Nanobody design against a bacterial TolC family protein

Target sequence (possibly a single domain of the protein): MSDVVEVQDTNVSNGDYPTGAFAQSLYRNNRKIRQDRADQIIESAQIHYKRECEDIALNIKQLQREQDNMLDLSPTDARSLVLASDFNAKEYTEKDIAIGVKIRNLQIKLDIAQKRYESLFGETLNL

Starting nanobody: QVQLVESGGGVVQPGRSLRLSCAASGSTSNFLQMGWYRQAPGKQRELVASIGSRSGGTNYADSVKGRFTISRDNSKNTMYLQMNSLKPEDTAVYYCYADSIKLRRGLYFSSSDYWGQGTQVTVSS

The site lies on the target's helical stretches Ile47 to Arg65 and Arg104 to Gln114, together with the terminal loop Leu125 to Leu127. It mixes charged and polar side chains with aliphatic ones. All structures and binding effects described here are computed, and none has been measured. Residues are numbered sequentially along each chain, not by an antibody scheme. Each mutant is compared with the parent sequence, meaning the best design up to that point. The first parent is the starting nanobody, which the prediction cannot place reliably on the target.

1. Ser111Leu, in CDR3, comes out behind in the prediction. Replacing a small hydroxyl side chain with a branched hydrocarbon leaves the nanobody without a reliable position, so there are no trustworthy contacts to explain the decline. Ser111 stays.

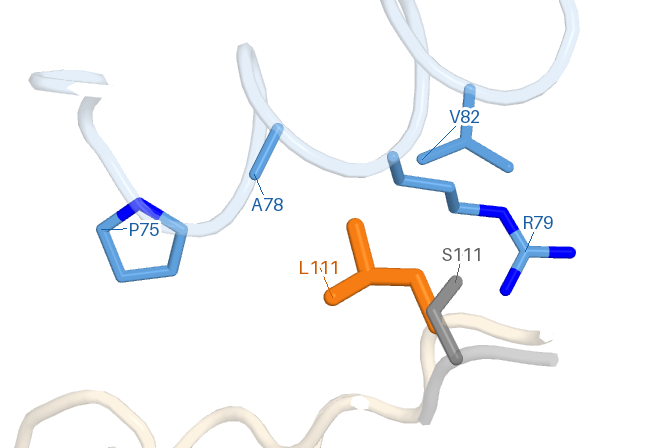
Ser111Leu near target Pro75, Ala78, Arg79 and Val82, with the old binder laid onto the new pose; in close-ups the old side chain is gray, the new one orange and target residues blue. Throughout, dashed lines are the polar contacts of just the one model drawn; the text counts only contacts that most of the models share.

2. With Arg54Ile/Ser111Phe, predicted affinity increases. The nanobody now has a well-defined position. Ile54 in CDR2 rests against target Lys50, Glu54, Leu125 and Leu127, and its backbone hydrogen-bonds to Glu54. Phe111 in CDR3 lies against target Ile60, Lys61 and Gln64. Both plausibly cover nonpolar surface, which includes the carbon stems of long polar side chains, but their contributions cannot be separated. This mutant becomes the parent sequence.

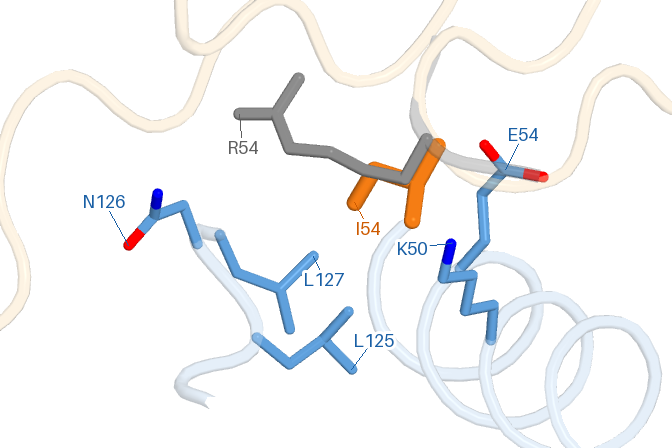
Arg54Ile with target Lys50, Glu54, Leu125, Asn126 and Leu127.

3. Leu107Phe/Tyr108His, both in CDR3, leaves predicted affinity about level. Phe107 keeps the backbone hydrogen bond to target Gln107 and trades contact with target Asp111 for target Arg104. Position 108 only grazes target Gln107 with either ring. Elsewhere, binder Phe109 reaches target Ile60, while binder Ile101 leaves target Leu127 and binder Arg104 loses a hydrogen bond to target Gln114. Gains and losses may cancel, and neither change is kept.

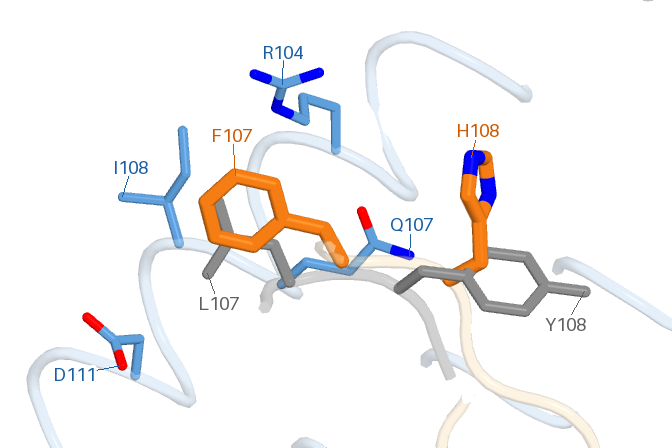
Leu107Phe/Tyr108His with target Arg104, Gln107, Ile108 and Asp111.

4. Ser55Ala, in CDR2, decreases predicted affinity. Alanine still sits against target Lys50 and Arg51 and keeps the backbone hydrogen bond to target Glu54, but the serine hydroxyl's bond to Glu54 is gone. Binder Leu32 also loses contact with that glutamate. A hydroxyl is a good partner for a carboxylate, and its removal is the likely cost. Ser55 is retained.

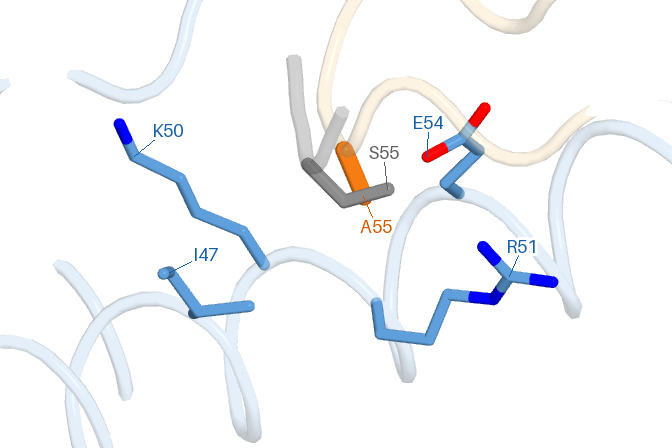
Ser55Ala with target Ile47, Lys50, Arg51 and Glu54.

5. Leu107Gly comes out roughly even with the parent sequence in the prediction. Leucine lies against target Gln107 and Asp111, with a backbone hydrogen bond to Gln107, whereas glycine merely brushes Gln107. Again binder Phe109 gains target Ile60 and binder Arg104 loses its bond to target Gln114. Since even removing the side chain matters little, position 107 seems to contribute little. The parent is unchanged.

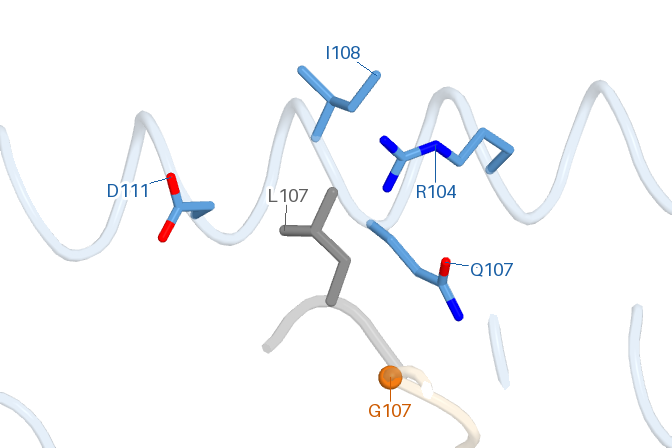
Leu107Gly with target Arg104, Gln107, Ile108 and Asp111.

6. For Leu32Val, in CDR1, predicted affinity decreases sharply. Leu32 fits against target Glu54, Ala57 and Leu58, and with valine the model no longer settles on a position for the nanobody. Valine is also nonpolar, but it is shorter and branches nearer the backbone, so reach and shape probably matter here. Leu32 stays.

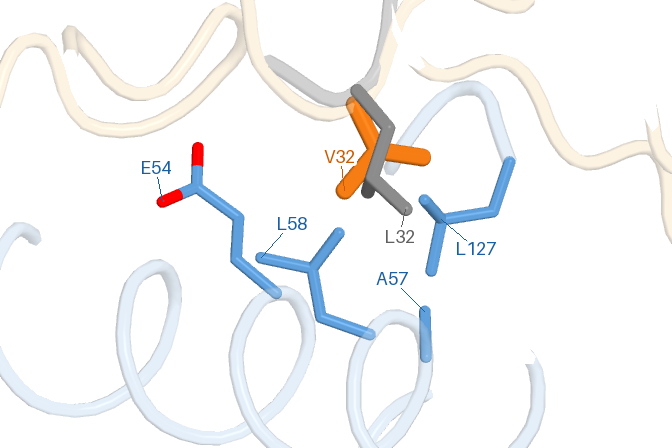
Leu32Val with target Glu54, Ala57, Leu58 and Leu127.

7. Gly52Leu, in CDR2, comes out ahead in the prediction. Glycine makes only marginal contact with target Glu54, while leucine lies against both target Arg51 and Glu54. Binder Phe109 also picks up target Ile60. The new side chain appears to fill space that glycine leaves empty beside the helix, and it is carried forward.

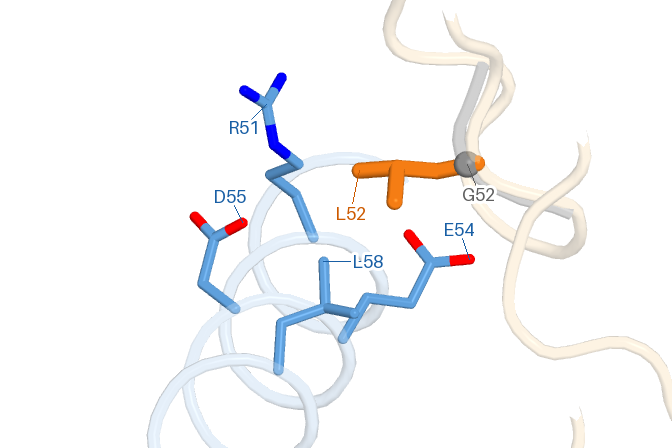
Gly52Leu with target Arg51, Glu54, Asp55 and Leu58.

8. Leu52Tyr increases predicted affinity. Tyrosine keeps the contacts with target Arg51 and Glu54, extends to target Asp55 and Leu58, and hydrogen-bonds to Asp55. Binder Asn59 and the backbone of binder Thr58 gain hydrogen bonds to target Arg51, although binder Gln33 leaves target Leu58 and Phe111 leaves target Ile60. A broad ring with a polar tip seems well matched to this partly nonpolar, partly charged patch. Tyr52 enters the parent sequence.

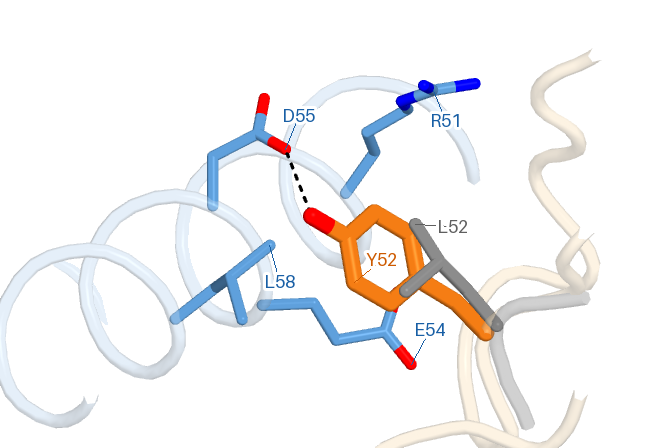
Leu52Tyr with target Arg51, Glu54, Asp55 and Leu58.

9. Tyr52Leu/Phe111Asp comes out far behind in the prediction. Leu52 touches target Arg51, Glu54 and Leu58 but not Asp55. Binder Asp111 keeps the phenylalanine's contact with target Lys61 and forms salt bridges with target Lys61 and Arg65, and binder Ile101 also reaches Lys61. However, binder Thr58 and Asn59 lose their hydrogen bonds to target Arg51, and binder Tyr97 loses its bond to Lys61. Mutant 8 suggests that giving up Tyr52 explains part of the drop. The new salt bridges do not compensate, perhaps because charges pay heavily for shedding water. Both changes are discarded.

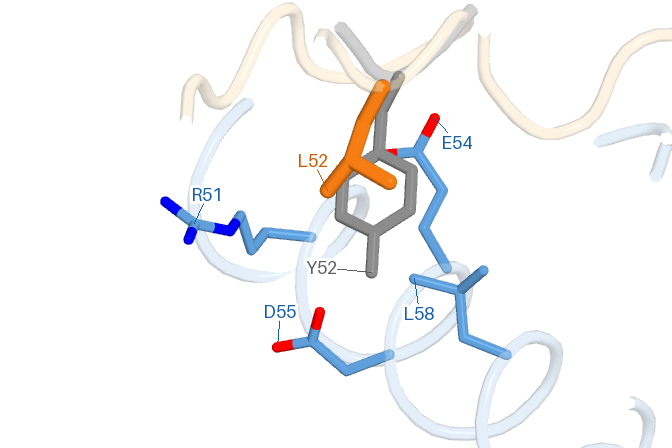
Tyr52Leu with target Arg51, Glu54, Asp55 and Leu58.

10. With Ser55Lys/Ile101Met, predicted affinity decreases steeply. In the parent, Ser55 bonds to target Glu54 beside target Lys50 and Arg51, and Ile101 in CDR3 touches target Leu127. The mutant has no dependable placement. A long, positive side chain could crowd and repel the two basic target residues, but the methionine may also contribute. Neither change is adopted.

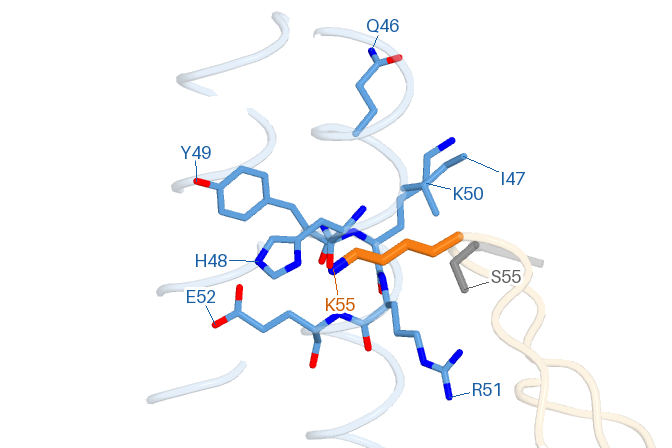
Ser55Lys with target residues Gln46 to Glu52, including Lys50 and Arg51, with the mutant laid onto the earlier design's pose.

11. Ser55Tyr falls far behind the parent sequence in the prediction. The nanobody's position becomes uncertain, even though tyrosine also carries a hydroxyl. Its ring probably does not fit where serine sits against target Lys50 and Arg51, and would hold the hydroxyl too far out to bond to target Glu54 in the same way. Taken with the alanine result, this suggests a need for both small size and a hydrogen-bond donor. Ser55 remains.

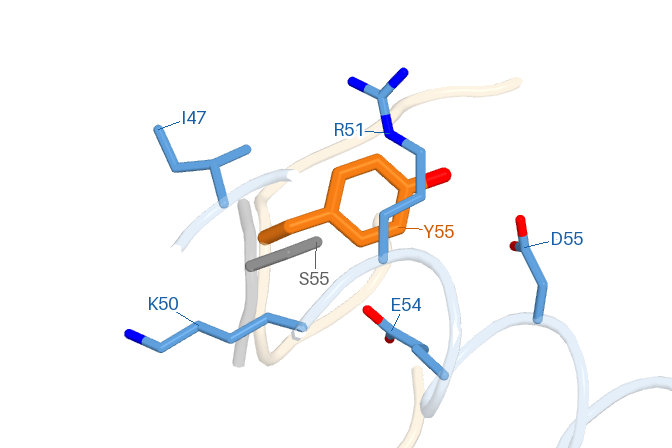
Ser55Tyr with target Ile47, Lys50, Arg51, Glu54 and Asp55.

12. Leu32Glu/Ile101Leu brings a large decrease in predicted affinity. The parent's Leu32 contacts target Glu54, Ala57 and Leu58, and its Ile101 contacts target Leu127, but the mutant cannot be placed with confidence. A carboxylate at 32 would face another acid and a nonpolar patch, which makes it the likelier cause, though the change at 101 is not tested alone. The parent sequence stands.

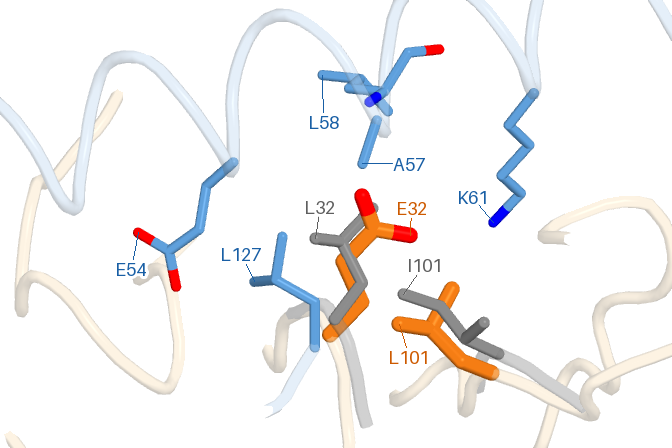
Leu32Glu/Ile101Leu with target Glu54, Ala57, Leu58, Lys61 and Leu127.

13. Ile54Lys/Phe109Val comes out ahead in the prediction. Lys54 keeps isoleucine's contacts with target Lys50, Glu54, Leu125 and Leu127 and the backbone bond to Glu54, and adds a hydrogen bond to the backbone of target Asn126. Its carbon stem can apparently stand in for isoleucine while its amine reaches the loop. Val109 gives up phenylalanine's contact with target Leu110 and makes a backbone hydrogen bond to target Gln64. Binder Phe111 gains target Ala57 and Ile60, while Thr58 loses its bond to target Arg51. Either change could account for the gain, and both are carried forward.

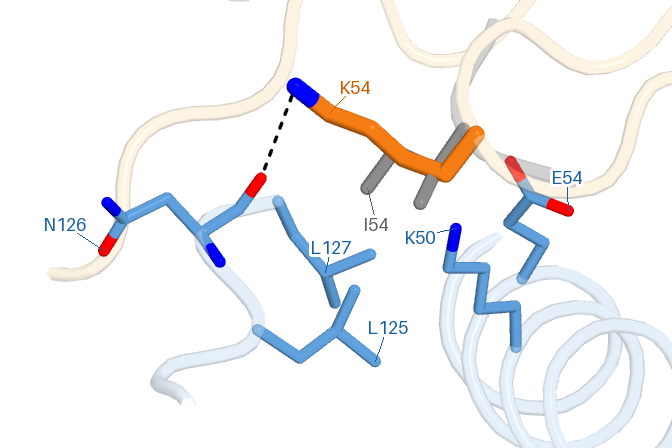
Ile54Lys with target Lys50, Glu54, Leu125, Asn126 and Leu127.

14. Asp113Pro, in CDR3, decreases predicted affinity greatly. Asp113 forms salt bridges with target Lys61 and Arg65, and with proline the nanobody has no settled position. Proline removes the charge and also constrains the backbone, so lost ion pairs and a distorted loop are both plausible causes. Asp113 is kept.

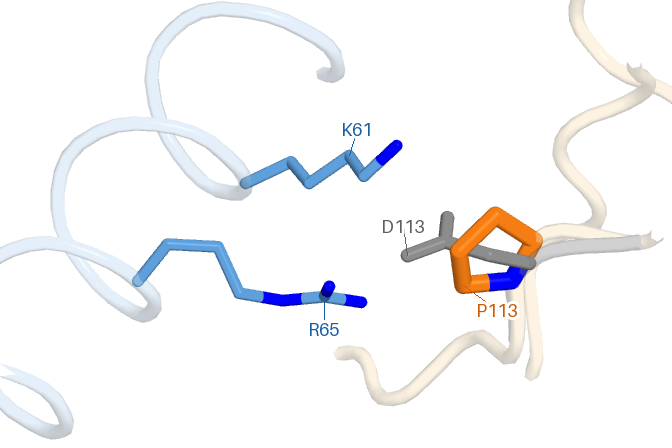
Asp113Pro with target Lys61 and Arg65, with the mutant laid onto the earlier design's pose.

15. Leu103Ile, in CDR3, makes little difference to predicted affinity. Leucine skims target Gln114, and isoleucine is only lightly in touch with target Leu110, Gln114 and Leu127. Such a peripheral position seems indifferent to which isomer it holds. Leu103 stays.

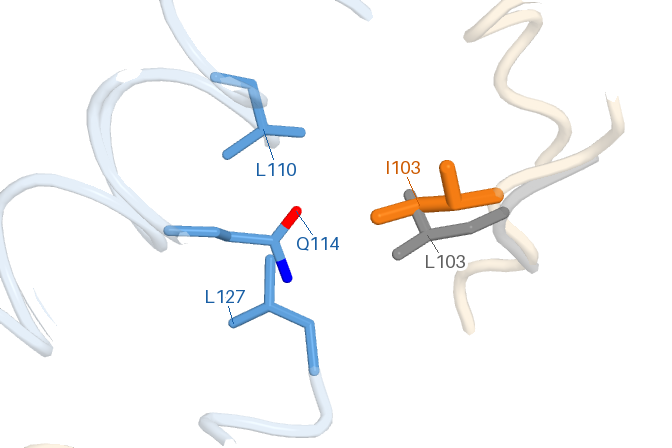
Leu103Ile with target Leu110, Gln114 and Leu127.

16. Tyr52Ile/Asp113Gly comes out a long way behind in the prediction. No reliable arrangement of the complex emerges. Isoleucine cannot make tyrosine's hydrogen bond to target Asp55, and glycine cannot form salt bridges with target Lys61 and Arg65. Each position has already proved sensitive, so both changes may contribute, and neither is kept.

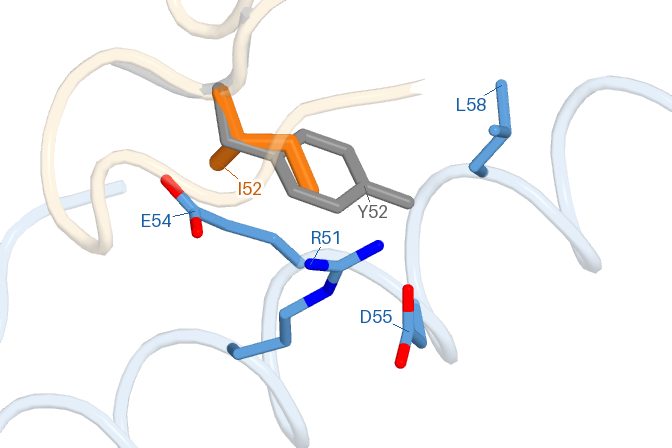
Tyr52Ile with target Arg51, Glu54, Asp55 and Leu58, with the mutant laid onto the earlier design's pose.

17. With Phe111Met/Asp113Tyr, predicted affinity decreases by a wide margin. The nanobody's placement is again uncertain. A flexible methionine replaces the ring that lies across target Ala57, Ile60, Lys61 and Gln64, and a neutral tyrosine replaces the partner of target Lys61 and Arg65. The effects cannot be separated, though every mutant lacking Asp113 fares very poorly. The parent sequence is retained.

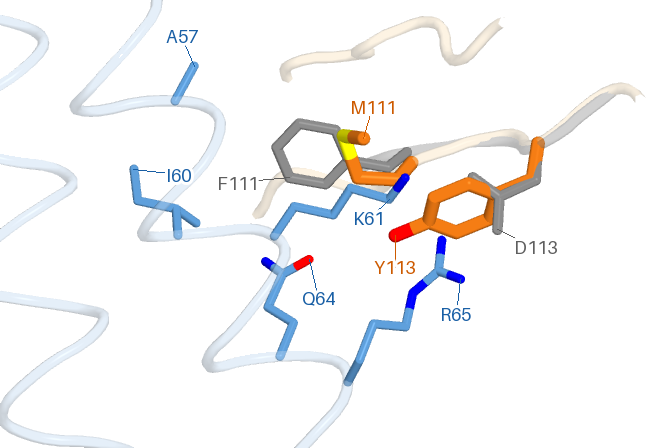
Phe111Met/Asp113Tyr with target Ala57, Ile60, Lys61, Gln64 and Arg65, with the mutant laid onto the earlier design's pose.

The best design overall is mutant 13, which differs from the start by Gly52Tyr/Arg54Lys/Phe109Val/Ser111Phe. It comes out far ahead of the starting nanobody in the prediction, and its interface is modelled with confidence.

Final sequence: QVQLVESGGGVVQPGRSLRLSCAASGSTSNFLQMGWYRQAPGKQRELVASIYSKSGGTNYADSVKGRFTISRDNSKNTMYLQMNSLKPEDTAVYYCYADSIKLRRGLYVSFSDYWGQGTQVTVSS

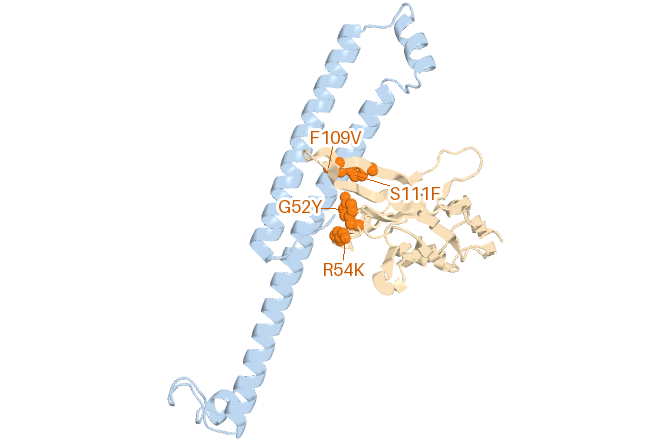
The whole final complex, with the target pale blue, the binder pale orange and the side chains that differ from the start shown as orange spheres.

The predictions favor a binder that covers the target helix from Lys50 to Arg65. Around target Glu54, they favor leucine at binder position 32 against Ala57 and Leu58, tyrosine at 52 to lie along the helix and bond to Asp55, and serine at 55 to bond to Glu54 itself. Position 54 accepts isoleucine or lysine against target Leu125 and Leu127, with lysine also reaching the Asn126 backbone.

Further along the helix, they favor aspartate at binder position 113 opposite target Lys61 and Arg65, where binder Asp99 and Tyr97 also engage Lys61. The best design has phenylalanine at 111, across target Ala57, Ile60, Lys61 and Gln64, and valine at 109, although both arrive in paired changes. Binder positions 103, 107 and 108 tolerate the changes tried without a predicted gain.

The predictions argue against a shorter side chain at 32, bulk or loss of the hydroxyl at 55, an aliphatic replacement for Tyr52, and removal of the acid at 113. On the weaker evidence of paired changes, acids at 32 and 111 are also best avoided, even though the one at 111 forms new salt bridges.